The starting design is an 89-residue helical minibinder that lies against a mostly helical patch of inorganic diphosphatase from Thermoprotei. Every structure and every change in binding described here is a computer prediction, not an experimental observation.

Target sequence: MYLIPRKLKDLGAGTRVPNYIFVIIEVSAGSDVEYIYDEDLDLIVVNKVLRPPLRYSFNRGFIPGTRDVNGELLRSIVLSEHSFEPGSLVESKPLGVLNIQTKDLSIEEVVSVPHERIDPVYGRYKDINDLSKDLIHKITDFINRYYGEQRSVGDEIMINWRTSEYAKEKILESVKRASLERRS

Starting binder sequence: MDTSGMTDEELEALIAQYQDDALNDPNVTEEQIDTIMKLMVQYSLEIDSPEGIESRRRRGPGADEAAEAFIRTSYALLQQIIDAFAANR

The two are predicted to dock like this:
Amino acid sequence: MYLIPRKLKDLGAGTRVPNYIFVIIEVSAGSDVEYIYDEDLDLIVVNKVLRPPLRYSFNRGFIPGTRDVNGELLRSIVLSEHSFEPGSLVESKPLGVLNIQTKDLSIEEVVSVPHERIDPVYGRYKDINDLSKDLIHKITDFINRYYGEQRSVGDEIMINWRTSEYAKEKILESVKRASLERRS
Amino acid sequence: MDTSGMTDEELEALIAQYQDDALNDPNVTEEQIDTIMKLMVQYSLEIDSPEGIESRRRRGPGADEAAEAFIRTSYALLQQIIDAFAANR
């Protein structure tokens, strides 16, 4: 009898949701390569190489066992002292949500930090409001450059930050959505 | 179920297991799940508050009255969540 392999997307969102969540890393902090999880292949694949000198200023991944309103896996930025390798599972704590709006896009991504045992410095944060202005500027500078390179017109980029309460609600709703799809 | 003597981590693990069971149970309605999810968010916010963090560090003799009251409230909320899941199985 063979065990049926579980896909990464089906590992579940964590054992202590919404206080702690699992994030499977797609992109390491410092990378000039953007990787993305391909659900059909069950692999983290190269999506594109960023134009120099742009590099990810944070780790980024997906939360297994979730579905957003568009049917996609919920994504999370993971702020840390460390760079985590693609495919790594990092137990993390949600701090909030980053909402990015352009003429053509509306994107929400969870913002989280690793569990305190993994990163004792960043793991002390409880909410997006605990982040320094320097860290917020570092994140928003990356977002502005990333989406500014892809604009077809001088599009205005709007960035809004949501609290940990919003993030926890979004995570639980996304877990529920994924689970109810399996029941139907 | 008797939850006396469990640590916060043990109680949270039990709730996560019950949540997973409820999400896979066709007899549990979406409205019931939504009610439990609201309690889970409320609990999560309370334990992350300054009062919640301090109360967890000061358990036992020497804890002030406010910290002990917070601990009792937190356990009552966790017990409500557990009871809600158990009643729907």

The binder's helix 2 supplies most of the interface. Its E30 and D34 form salt bridges with target K176, and its D48 forms one with target K168. Binder I33, M37, M40, V41 and L45 make a nonpolar stripe over target K176, L172, P18, E169 and E165. The end of binder helix 1 and the following loop reach target R182 and R183.

Each variant edits the best binder so far, called the template, and is compared with it.

## Variant 1: S44Q

Binder S44, in helix 2, hydrogen bonds to target N19 and K168 and rests against that lysine. With glutamine in its place, predicted affinity falls sharply. The model finds no reliable placement for the binder, perhaps because the longer side chain cannot fit where serine did.

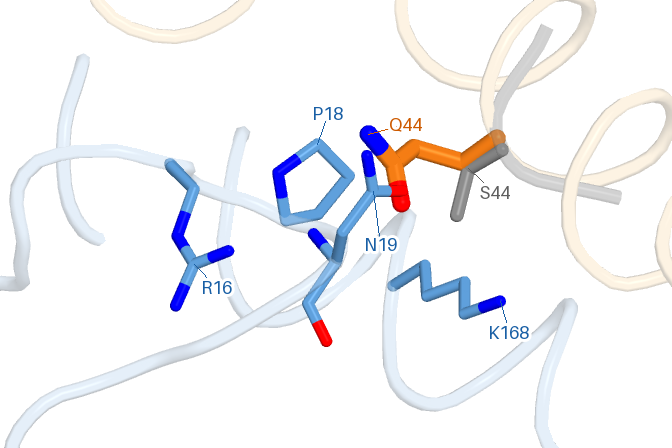
S44Q laid onto the template's pose, with the old side chain in gray, the new one in orange and target R16, P18, N19 and K168 in blue. Dashes in these pictures mark polar contacts in a single prediction; some don't hold up in repeat predictions, and the text doesn't count them.

## Variant 2: N27D

This edit puts a negative charge on a binder loop residue that has no consistent contact with the target. Predicted affinity is essentially unchanged, and the edit is not kept. The aspartate finds no partner either, and a contact lost between binder A16 and target T15 appears to cost little.

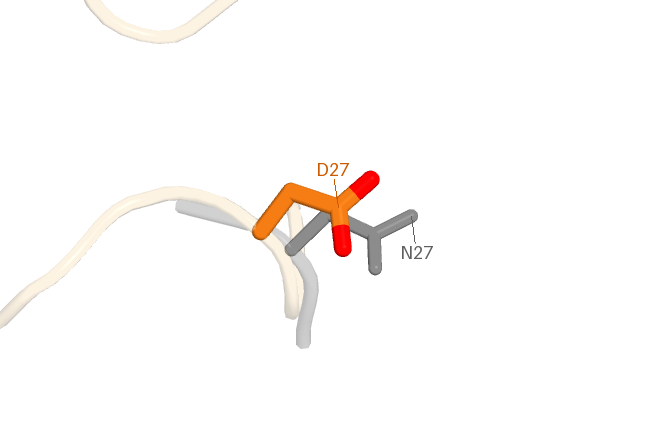
N27D, with no target residue near enough to draw.

## Variant 3: D25W

In the same loop, binder D25, which has a backbone hydrogen bond with target R183, becomes tryptophan. By the model, this variant is far less likely to bind, and no dependable pose emerges. A backbone bond needs no particular side chain, but a bulky ring may distort the loop that presents it.

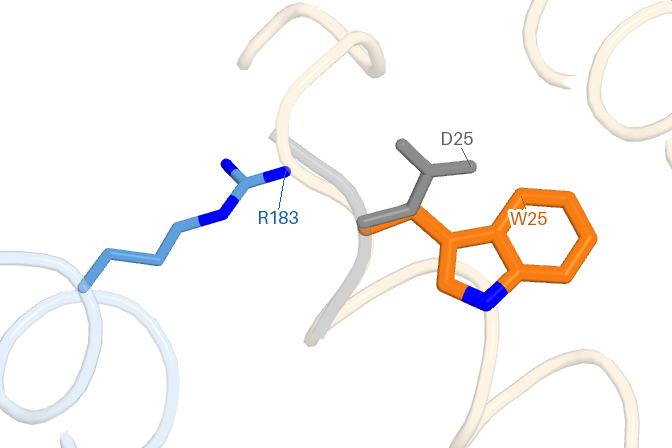
D25W beside target R183.

## Variant 4: M37K

Lysine replaces binder M37, which lies against target L172 and K176 midway along helix 2. Predicted affinity drops steeply, leaving no trustworthy pose. The likely problem is a positive charge placed against a leucine and next to another lysine, where methionine offered a flexible nonpolar surface.

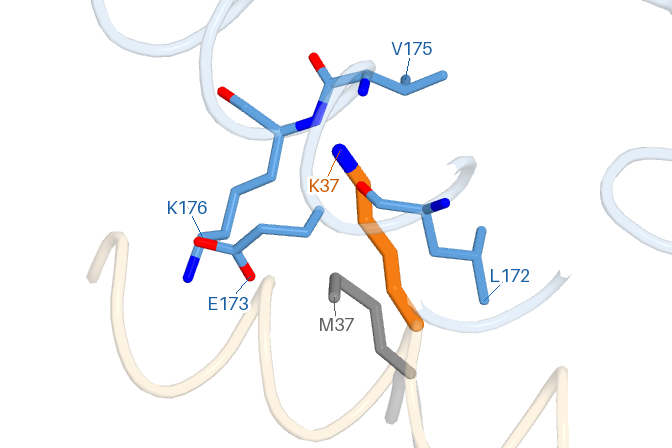
M37K laid onto the template's pose, with target L172, E173, V175 and K176.

## Variant 5: E68D

Binder E68, in helix 4, has no regular partner on the target, and aspartate shortens it while keeping the charge. Predicted affinity rises, so E68D enters the template. D68 makes no lasting contact either. Elsewhere, binder M37 gains contact with target E173, and binder A16 loses target T15. These small changes do not clearly explain the gain.

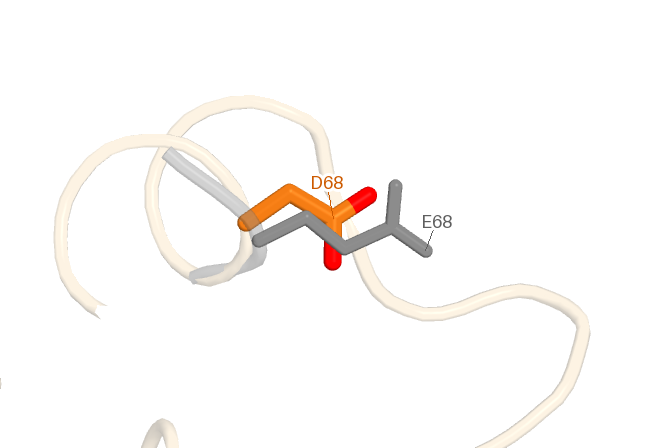
E68D, with no target residue within drawing range.

## Variant 6: I71T

Also in helix 4, binder I71 has no persistent target contact and is exchanged for the smaller, polar threonine. The model rates this variant less likely to bind. T71 gains no contact, so the cause may lie within the binder, in weaker packing or a less stable helix.

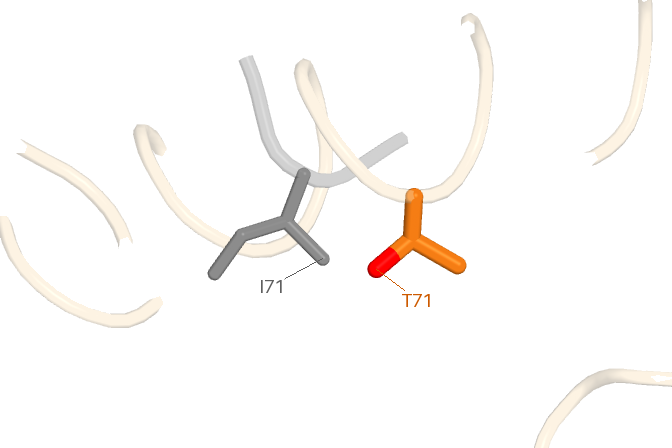
I71T, with no target residue close enough to show.

## Variant 7: S44D

Aspartate now replaces binder S44, the hydrogen-bond partner of target N19 and K168. The result is a large fall in predicted affinity, with no convincing pose. An acid could pair with the lysine, but this template may not give a carboxylate the room or angle it needs.

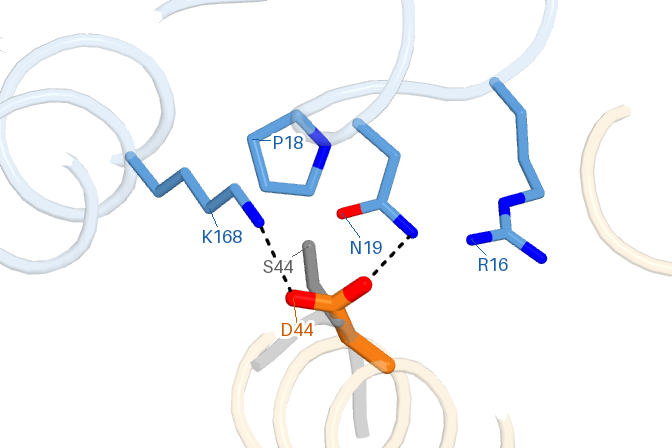
S44D among target R16, P18, N19 and K168.

## Variant 8: F85Y

This edit adds a hydroxyl to binder F85, a helix 4 residue with no stable hold on the target. Predicted affinity falls. Y85 has no such hold either, so the contacts leave the loss unexplained.

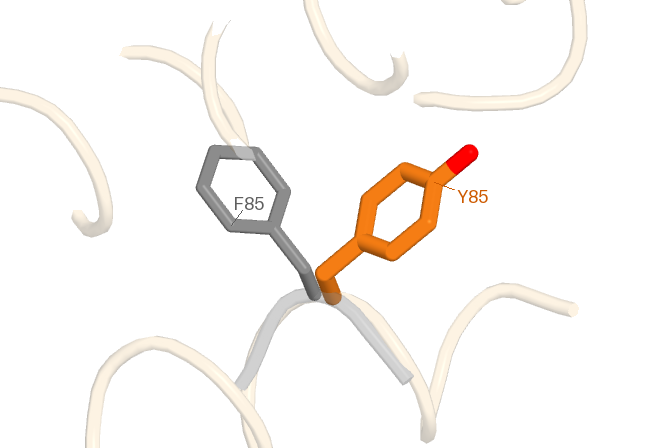
F85Y, with no target residue near enough to appear.

## Variant 9: A69D

Binder A69, in helix 4 and without a consistent target contact, becomes aspartate. By the model, the variant is less likely to bind. D69 finds no partner, although binder E9 gains a salt bridge with target R16. Aspartate favors helices much less than alanine does, a cost that may outweigh the new pairing.

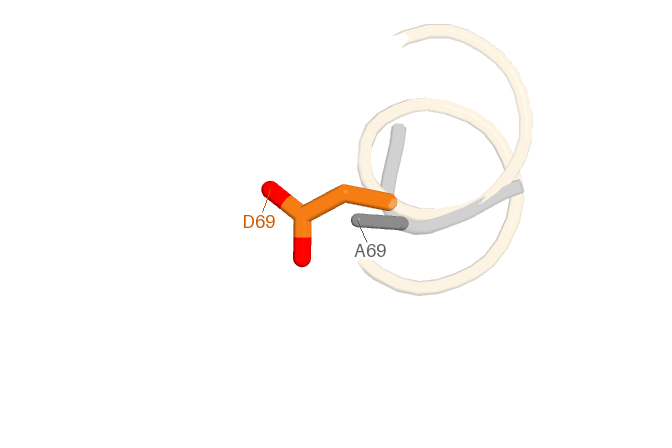
A69D, with no target residue in drawing range.

## Variant 10: S44D/F85Y

Two earlier edits are combined, at binder S44, which touches target N19 and K168, and binder F85, which has no regular partner. Predicted affinity falls a long way, and the binder's placement is uncertain. The result resembles S44D alone, suggesting that tyrosine does nothing to accommodate the aspartate.

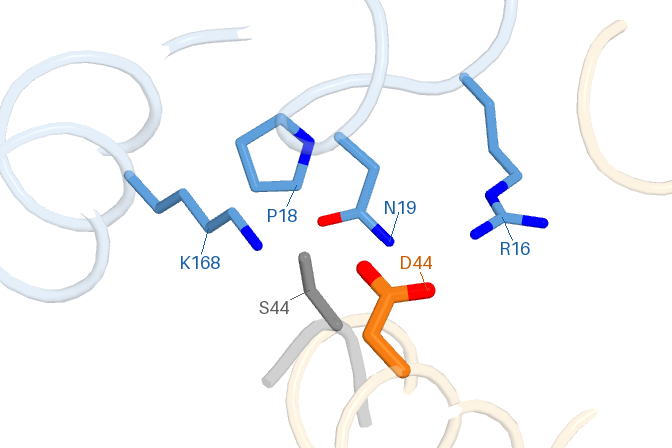
The S44D edit of this pair, with target R16, P18, N19 and K168.

## Variant 11: N24Q/S44D

Binder N24, at the end of helix 1, only grazes target R183 in the current template. It is lengthened to glutamine, while binder S44, beside target N19 and K168, becomes aspartate. The model finds this pair far less likely to bind and cannot settle on a pose. S44D could account for the loss, so the effect of N24Q itself is unknown.

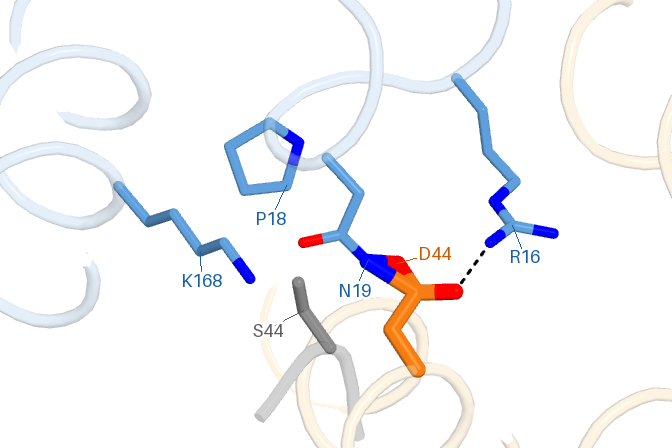
S44D in the N24Q/S44D variant, with target R16, P18, N19 and K168.

## Variant 12: P26Q/E30D

Binder P26, in the loop, brushes target R183. Binder E30 lies against target K176 and L180 and forms a salt bridge with the lysine. With both edited, predicted affinity drops heavily and no reliable pose remains. The shorter acid may reach the lysine poorly, or losing proline may loosen the loop; the two effects cannot be separated.

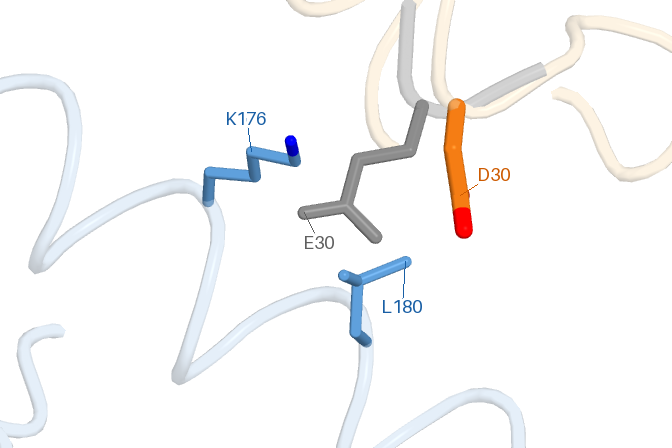
E30D with target K176 and L180.

## Variant 13: V28P/S44D

Proline replaces binder V28, a loop residue with a backbone hydrogen bond to target R183, and aspartate replaces binder S44 at target N19 and K168. Predicted affinity rises sharply, and both edits join E68D in the template.

The binder shifts on the target. Its D44 hydrogen bonds to target N19, forms a salt bridge with target K168 and nestles against both. Binder V41 and Q42 gain contacts with target E165, and binder D68 now forms a salt bridge with target R16. Meanwhile, binder P28 has no lasting contact, binder A22 loses a backbone bond to target R183, and binder L23 leaves target K176 and S179.

S44D alone was strongly unfavorable in the same template, so V28P changes how it is received. Proline restricts the backbone and may reshape the loop, allowing a pose in which the aspartate fits. V28P has not been tried alone, so the gain belongs to the pair.

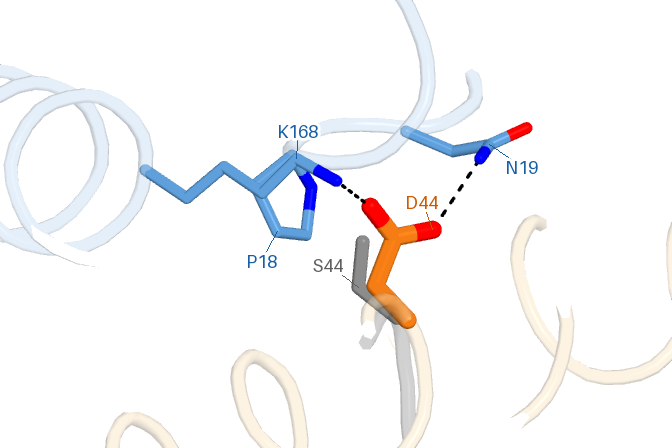
S44D in the V28P/S44D variant, with target P18, N19 and K168.

## Variant 14: D34W/A86W

Tryptophans replace binder D34, which forms a salt bridge with target K176, and binder A86, in helix 4, which now rests against target R183. Binding becomes far less likely by the model, with no dependable pose. The lost charge pair, crowding by either ring, or both could be responsible.

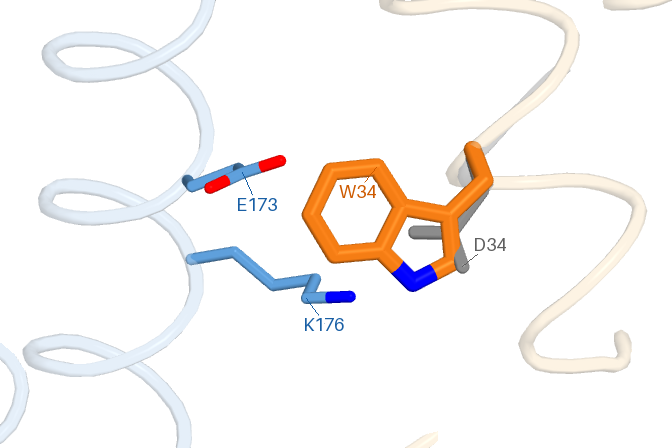
D34W laid onto the template's pose, with target E173 and K176.

## Variant 15: I53V

Binder I53, in helix 3, makes only glancing contact with target K126, and valine trims it by one carbon. Predicted affinity holds about level, and the template is retained. V53 no longer keeps that contact, which suggests it contributed little.

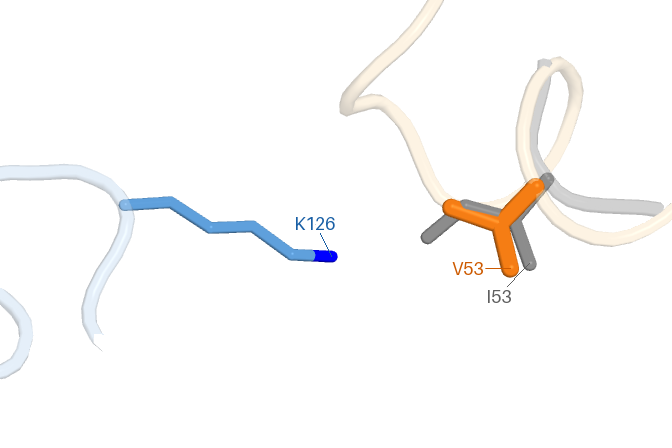
I53V near target K126.

## The resulting design

The best design is variant 13, which carries V28P/S44D/E68D. By the model, it is far more likely to bind than the starting design, and its interface is predicted with confidence.

Final binder sequence: MDTSGMTDEELEALIAQYQDDALNDPNPTEEQIDTIMKLMVQYDLEIDSPEGIESRRRRGPGADEAADAFIRTSYALLQQIIDAFAANR

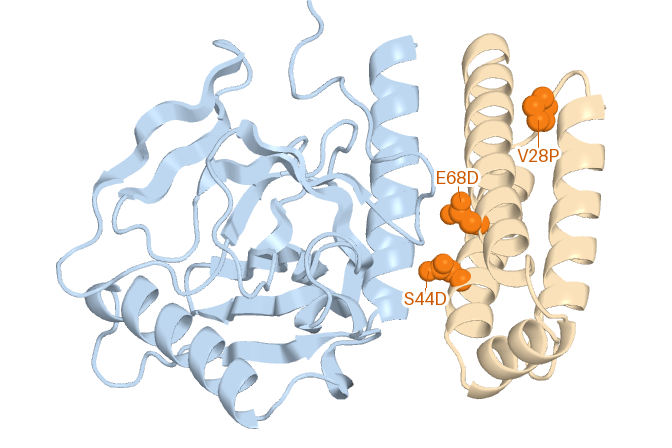
The whole final complex, with the target in pale blue, the binder in pale orange and the side chains changed by V28P/S44D/E68D as orange spheres.

## What this target wants

The predictions favor a helix with a nonpolar middle and acids toward both ends. On binder helix 2, E30 and D34 pair with target K176, D44 with target K168, and D48 with target K93. Binder I33, M37, V41 and L45 cover the target helix from E165 to K176, while binder Q42 hydrogen bonds to target E165.

Binder helix 4 forms a second contact strip in the final pose. Its D68 and D83 pair with target R16 and R183, respectively, and its Y75 lies against target T15, V17, L172 and V175. Nonpolar binder I71, I82, F85 and A86 add packing. Many of these contacts were never tested individually.

The predictions argue against lysine at binder position 37, glutamine at 44 and tryptophan at 25, and against the pairs P26Q/E30D and D34W/A86W. The more polar residues tried at binder positions 69, 71 and 85 were also unfavorable before the pose shifted. Above all, matching a target charge appears to help only when the geometry allows it: aspartate at binder position 44 is favored here only alongside proline at 28.